User: How does a nanobody grip a site made mostly of loops, with charged side chains, exposed backbone and small nonpolar patches to satisfy? The target is a fibronectin type III domain-containing protein from Mucilaginibacter.

Target sequence: MLWLDSIAPNTPRNLVVTRIPTTTSVQLRWEAPLPAKDNEPVYGYVIYRFEGEEKIDIAKPENILHIQYNATPFFMDTTALPGKTYLYVVTAIDRLKNESDRTPTMAAPVQ

Starting nanobody: EVQLVESGGGVVQPGGSLRLSCVASRITIRFLAIAWYRQTPGNQRDWLATIANGDTTIYADSVKGRFTVSRDNAKNTVYLQMNSLRPEDTALYYCRDLDFDYWGQGTLVTVSS

Here is the predicted structure of the unmutated complex.
Amino acid sequence: MLWLDSIAPNTPRNLVVTRIPTTTSVQLRWEAPLPAKDNEPVYGYVIYRFEGEEKIDIAKPENILHIQYNATPFFMDTTALPGKTYLYVVTAIDRLKNESDRTPTMAAPVQ
Amino acid sequence: EVQLVESGGGVVQPGGSLRLSCVASRITIRFLAIAWYRQTPGNQRDWLATIANGDTTIYADSVKGRFTVSRDNAKNTVYLQMNSLRPEDTALYYCRDLDFDYWGQGTLVTVSS
């Protein structure tokens, strides 16, 4: 393990982002990635959030909204502000801290 | 090298309409977030609208209801339809790829009587 090239997980699939009409919350749902070549299971997910004008830059840790240390393919963003527009991407991580490529960017729908 | 090229700017009377195009080359825009901005001299670029994956869209309050962003993946093009134009919409309009941070060179829109 220590001498193997790390193989990042595959990207999560089919991210869907929904603004909840009666709250400010944003629901994120996706599908777990297909298994990577090293067959290392998904350990968790990283959820990134951006305002609608921002570059999608996952190299900046300040853009991390949440790190989820379980394989549940769902997250509720309860910190979304009313009147704000947001963009989201999700990555997968394995136990070795390898991070997948990000999903395509999804906008929270306008009510 | 990736290029985004805006076109469709011009001179139009108040209340008129224009459609801007942002044509991409050497990058496929189908899954990217593409945004429109505008800039007047001496000011920062103002964000207007973004189209993201699944053709999901968001708009700045200043243009909501008047501007519509859309995408034609077959033409690798994003459009900005601008209706009910006002003199304050006079600006240089840019498209930008938010995923890889490519910018176009801009197209000028002038709204005057």

Model: It has to combine hydrogen bonds with close packing. Here its CDR1 and CDR2 loops meet the target's Pro104 to Ala107, while its framework, CDR2 and CDR3 meet the target's Gly52 to Ile56. Numbering is sequential along each chain, not by an antibody scheme. All structures and binding effects are computed and would need experiments to confirm them.

User: Which way would Gly54Leu with Ile58Val in the binder move binding?

Model: Upward, in the prediction, so this becomes the running best. In CDR2, Leu54 reaches the target's Met106, plausibly adding nonpolar contact that glycine cannot. Val58 keeps the target's Thr85 and trades Gly52 and Leu87 for Ala107. Binder Asp99 loses a hydrogen bond to target Thr105. Neither change can be credited alone.

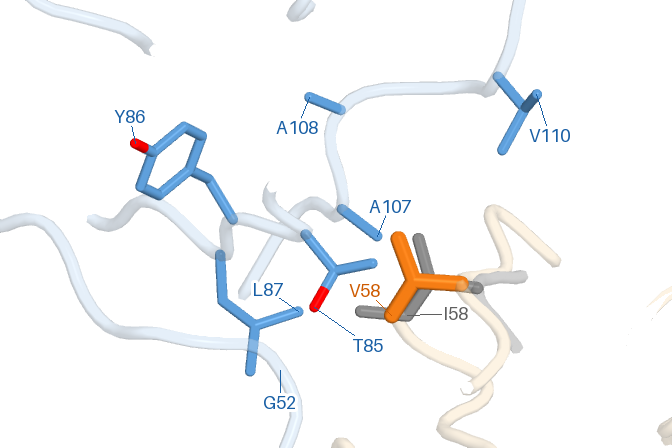
Ile58Val near target Thr85, Leu87 and Ala107, with the old side chain gray, the new one orange and target residues blue. In every panel, a dashed line is a polar contact in that particular model; the text counts only contacts that most of the models share.

User: Does Ala33Tyr with Leu54Asp favour binding or disfavour it?

Model: It is predicted to disfavour it strongly, with no reliable pose. Tyrosine may crowd the target's Thr105, where CDR1's Ala33 rests, and aspartate is a poor partner for its nonpolar Met106.

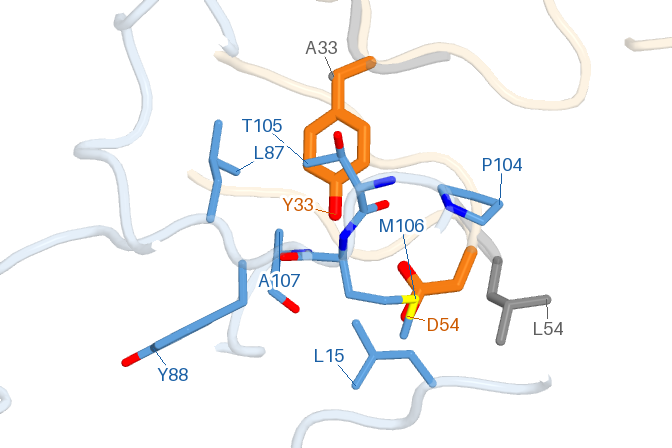
Ala33Tyr and Leu54Asp laid onto the earlier pose, near target Thr105 and Met106.

User: Is the design with Thr28Ser and Thr56Gly predicted to bind better?

Model: Yes, and it becomes the running best. CDR1 position 28 has no steady contact either way. Gly56 gives up threonine's packing on target Met106 and Ala107 and its hydrogen bond to the Ala107 backbone, only grazing that residue. Binder Ala52 now reaches Ala107, so a closer fit may contribute.

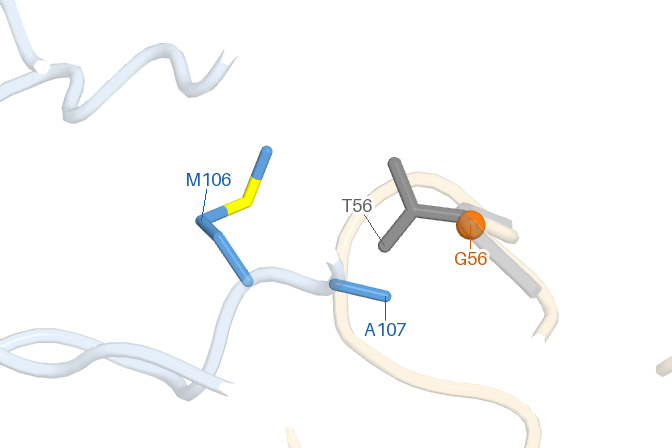
Thr56Gly beside target Met106 and Ala107.

User: Does Phe31Trp with Leu98Ile do anything to binding?

Model: Yes, it greatly weakens predicted binding, and no pose is dependable. CDR1's Phe31 lies on target Pro104, while CDR3's Leu98 lies against target Glu54 and pairs backbones with Ile56. The larger ring or the branch nearer the backbone could disturb these fits.

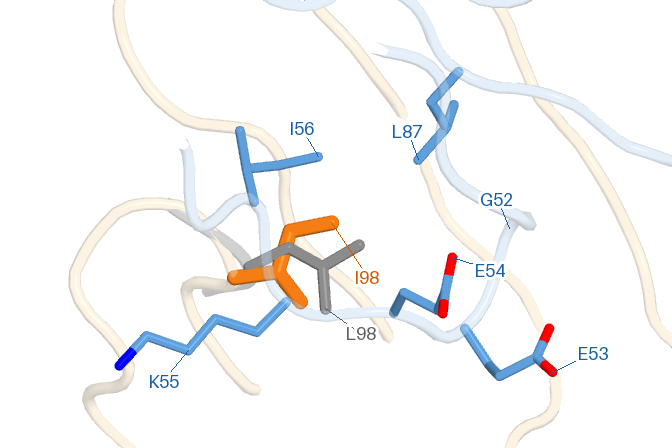
Leu98Ile beside target Glu54 and Ile56.

User: Where would Leu98Thr with Asp101Tyr take binding?

Model: Far downward, by prediction, with the placement uncertain. Threonine offers target Glu54 less packing surface, and tyrosine removes a negative CDR3 charge beside target Lys55. Either could matter.

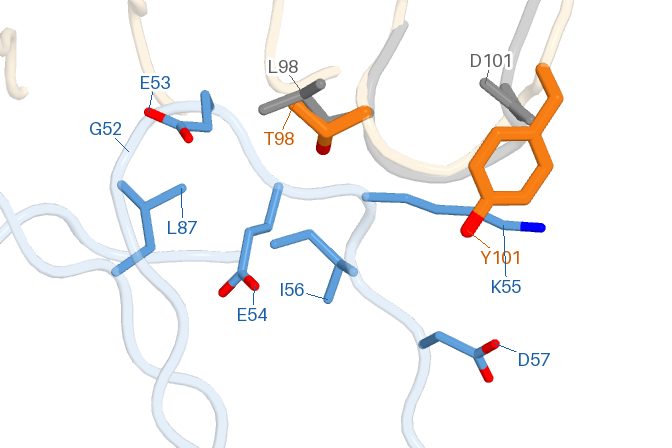
Leu98Thr and Asp101Tyr laid onto the earlier pose, near target Glu54 and Lys55.

User: Do Leu54Gly and Gly56Thr together favour binding?

Model: They are predicted to disfavour it. Thr56 regains its hydrogen bond and packing with target Ala107, but binder Ala52 loses that residue and position 54 loses target Met106. The recovered bond apparently does not compensate.

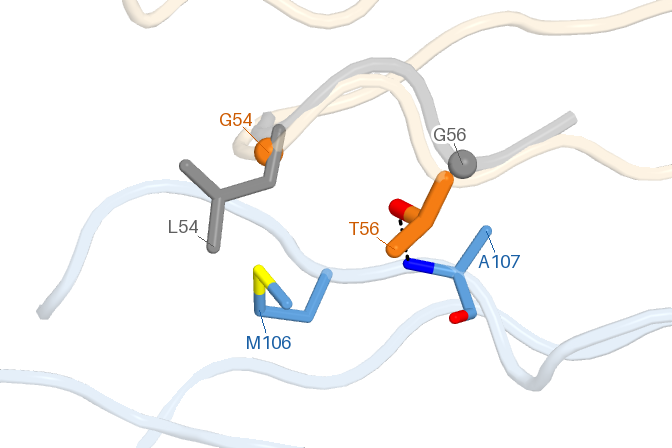
Gly56Thr and Leu54Gly near target Met106 and Ala107.

User: Is the Phe31His design predicted to be the better binder?

Model: Yes, and it is the new running best. Histidine's smaller, more polar ring sits on target Pro104 just as phenylalanine does, so the contacts do not explain the gain.

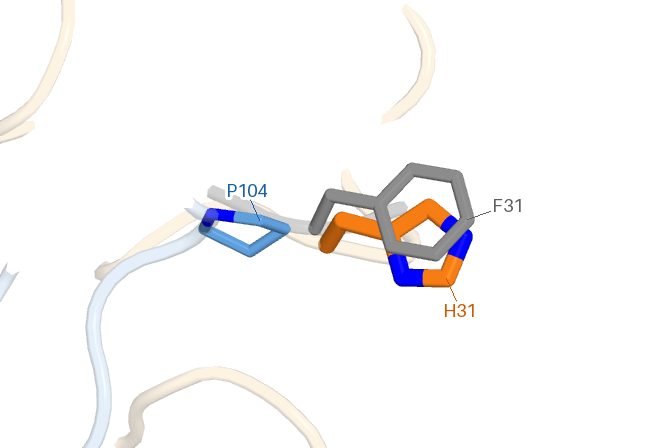
Phe31His against target Pro104.

User: Does Ala52Ile with Gly56Phe affect binding?

Model: Yes, predicted binding is much weaker, without a credible pose. Binder Ala52 fits against target Met106 and Ala107, and Gly56 skims Ala107. There is probably too little room to enlarge both.

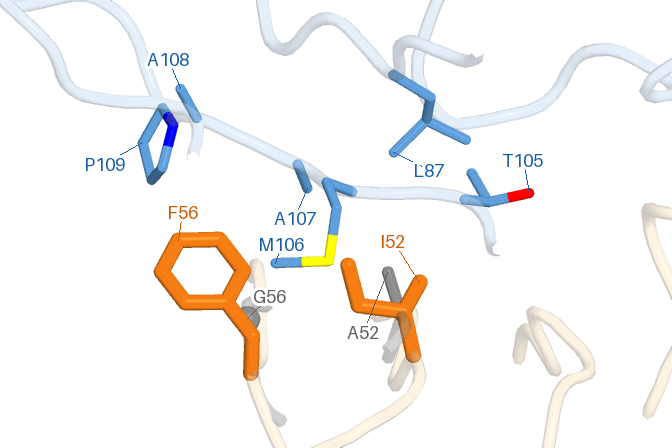
Ala52Ile and Gly56Phe near target Met106 and Ala107.

User: In what direction would Asn53Asp with Leu98Asp move binding?

Model: Steeply downward, the prediction says, and the pose is unresolved. CDR2's Asn53 touches target Pro104 and Met106 and pairs backbones with Thr105. Leu98 lies along target Glu54 and Lys55. Burying new charges in these places, one beside a glutamate, is likely costly.

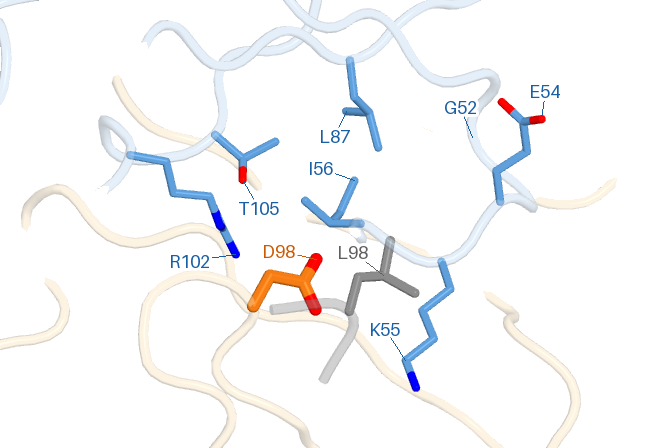
Leu98Asp near target Glu54, Lys55 and Ile56.

User: Does Ile34Val favour binding or disfavour it?

Model: Neither, it seems from the prediction. Neither side chain at this CDR1 position steadily touches the target, and the running best keeps isoleucine.

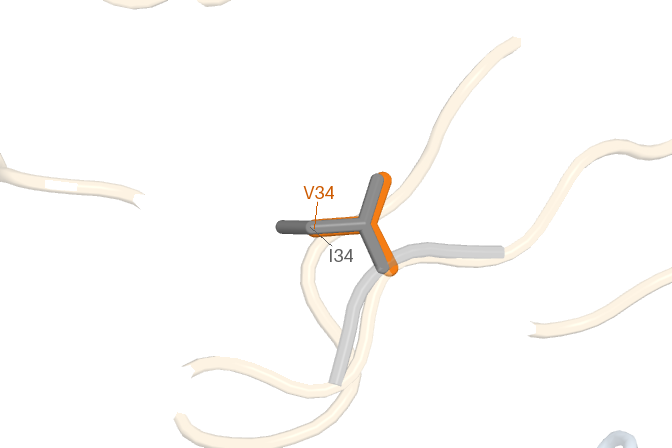
Ile34Val, with no target residue close enough to draw.

User: Is the design with His31Asn and Leu98Gln predicted to bind better?

Model: No, far worse. Asn31 still touches target Pro104. Gln98 keeps the backbone pairing with target Ile56 and hydrogen-bonds to the backbone of Gly52 and Glu54, but loses leucine's packing on Glu54 and Lys55. Those bonds may not repay the lost packing, though losing the histidine ring could also matter.

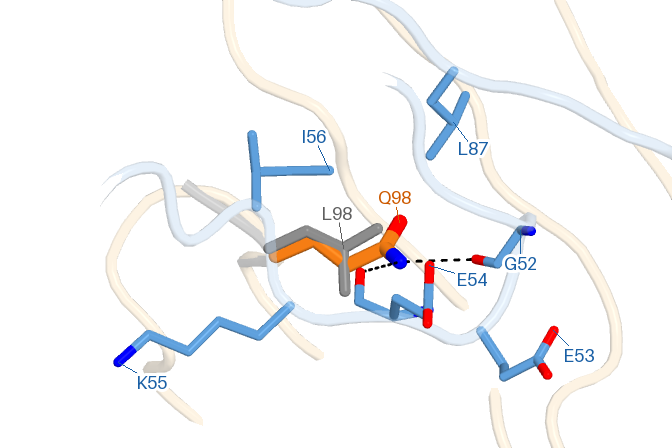
Leu98Gln near target Gly52, Glu54 and Ile56.

User: Does Val58Gly do anything to binding?

Model: Yes, it sharply weakens predicted binding. The contact with target Thr85 disappears and the binder shifts, suggesting that a side chain here helps seat CDR2.

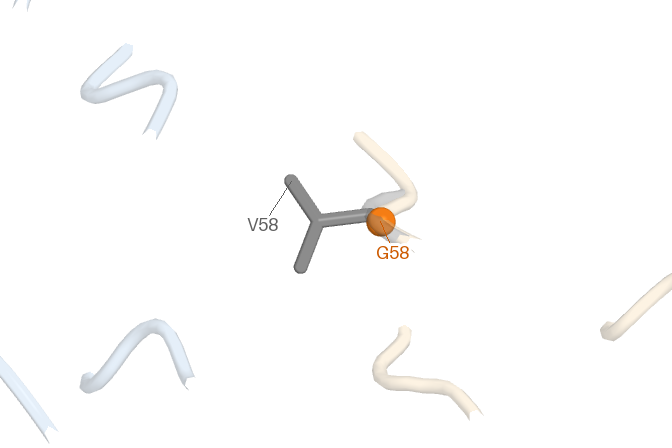
Val58Gly with the old binder laid onto the new pose and no target residue close enough to draw.

User: Which way would Thr57Ala with Leu98Phe push binding?

Model: A long way down, as modelled, with no trustworthy pose. CDR2's Thr57 only brushes target Ala107, so a rigid ring fitting badly along target Glu54 and Lys55 is the likelier cause, though unproven.

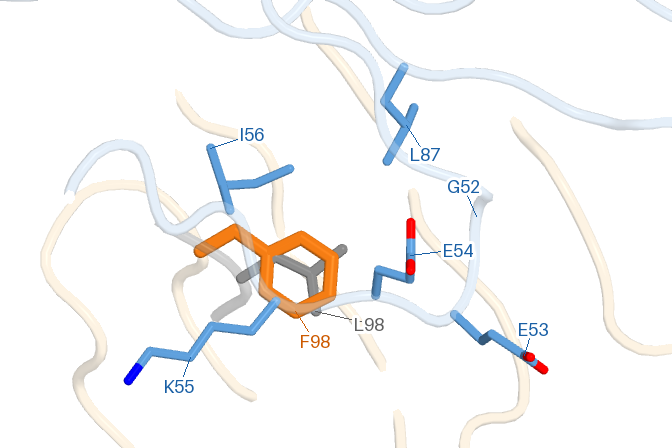
Leu98Phe near target Glu54, Lys55 and Ile56.

User: Is binding favoured by Thr50Arg with Asp99Arg?

Model: It is heavily disfavoured in the prediction, and no pose is convincing. CDR2's Thr50 hydrogen-bonds to the target's Gly52 backbone and touches Leu87, probably a tight space for arginine. CDR3's Asp99 forms a salt bridge with target Arg102 and a hydrogen bond to Thr105, so reversing its charge invites repulsion.

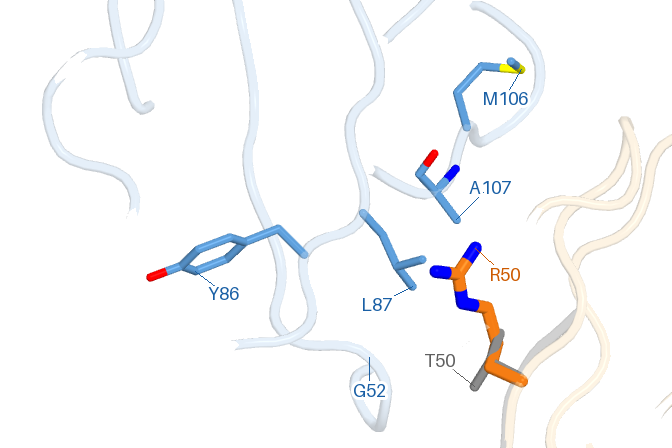
Thr50Arg laid onto the earlier pose, near target Gly52 and Leu87.

User: Is the design with Thr50Ser and Asp101Glu predicted to be better?

Model: No, much worse, and its pose is in doubt. Serine lacks a methyl that may pack against target Leu87, and glutamate lengthens the side chain that forms a salt bridge with target Lys55. Preserving hydroxyl and charge seems insufficient.

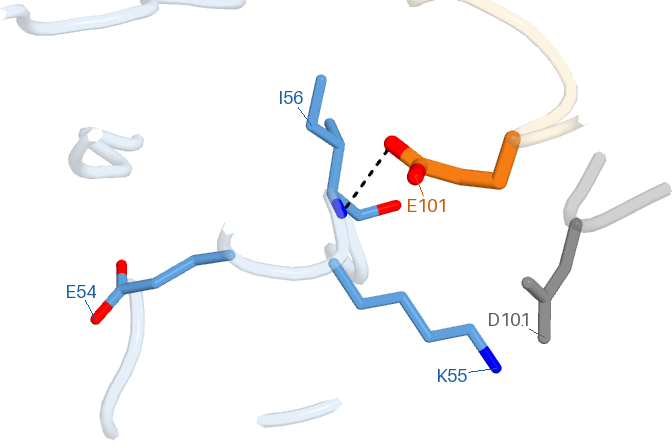
Asp101Glu beside target Lys55.

User: Does Val58Tyr with Leu98Val alter binding?

Model: Yes, predicted binding falls greatly, with no settled pose. Tyrosine may be too large beside target Thr85, and valine too short to cover target Glu54 and Lys55.

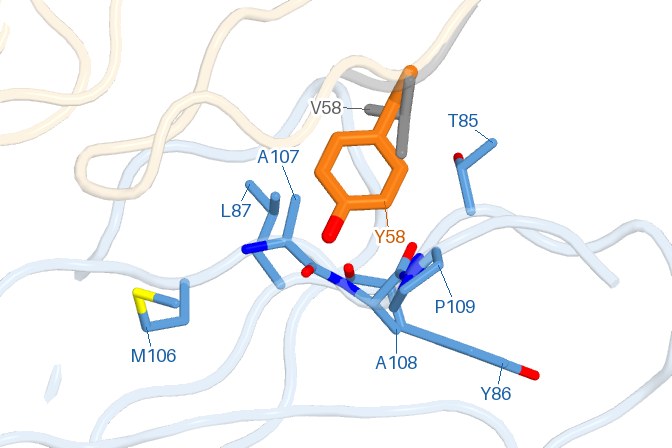
Val58Tyr laid onto the earlier pose, near target Thr85 and Leu87.

User: In what direction would Asn53Arg move binding?

Model: Far downward, by prediction, leaving no reliable pose. A long, charged side chain probably cannot fit between target Pro104 and Met106 while preserving the backbone bond to Thr105.

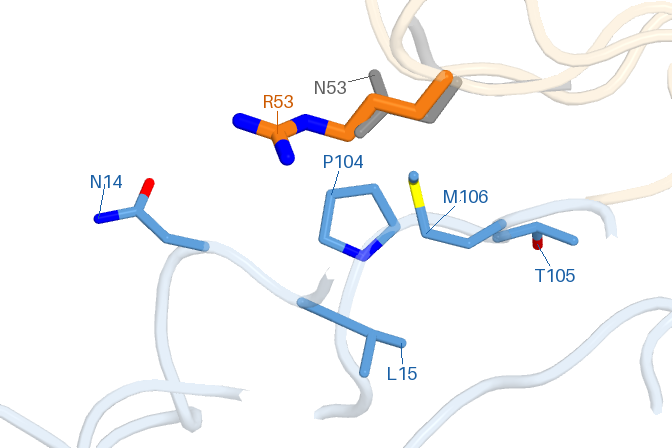
Asn53Arg near target Pro104, Thr105 and Met106.

User: Does Leu98Tyr favour binding or disfavour it?

Model: It is predicted to disfavour it severely, and the placement is uncertain. This change acts alone, suggesting that leucine's shape matters along target Glu54 and Lys55, perhaps by supporting the backbone pairing with Ile56.

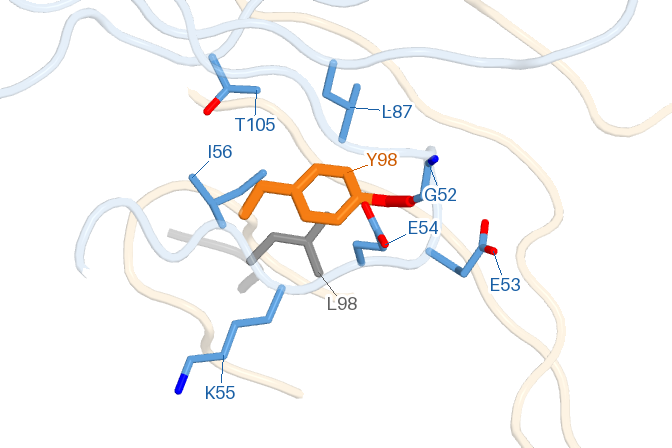
Leu98Tyr near target Glu54, Lys55 and Ile56.

User: Which design is best overall?

Model: The one carrying Thr28Ser, Phe31His, Gly54Leu, Thr56Gly and Ile58Val. It is predicted to bind far better than the start, with moderate confidence in its interface.

Final sequence: EVQLVESGGGVVQPGGSLRLSCVASRISIRHLAIAWYRQTPGNQRDWLATIANLDGTVYADSVKGRFTVSRDNAKNTVYLQMNSLRPEDTALYYCRDLDFDYWGQGTLVTVSS

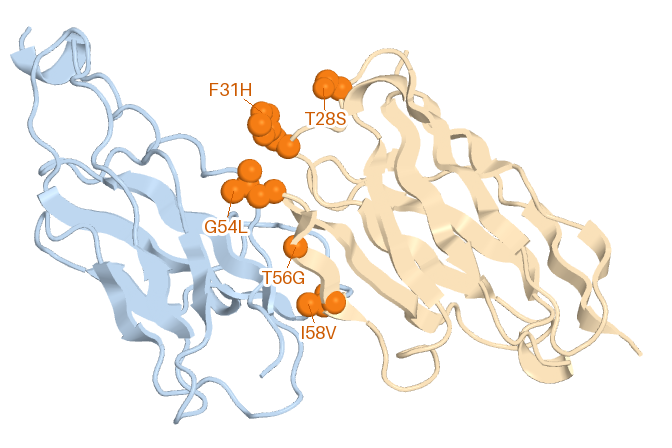
The final complex, with the target pale blue, the binder pale orange and side chains differing from the start as orange spheres.

User: What does this target want from a binder?

Model: The predictions favor a close fit to two loop stretches. Along the target's Pro104 to Ala107, they favor binder His31, small residues at 33, 52 and 56, neutral Asn53 and nonpolar Leu54. A compact nonpolar side chain at binder position 58 suits target Thr85.

Along the target's Gly52 to Ile56, binder Tyr37, Trp47, Thr50 and Leu98 supply hydrogen bonds to exposed backbone, and every design replacing Leu98 fares far worse. Binder Asp99 and Asp101 complement target Arg102 and Lys55.

The predictions argue against added bulk in tight spaces, new charges on packed surfaces, reversing Asp99's charge and stripping position 58 to glycine. The evidence is firmest for positions 31, 53, 58 and 98, where single changes stand alone; the other preferences rest on paired changes or modelled contacts.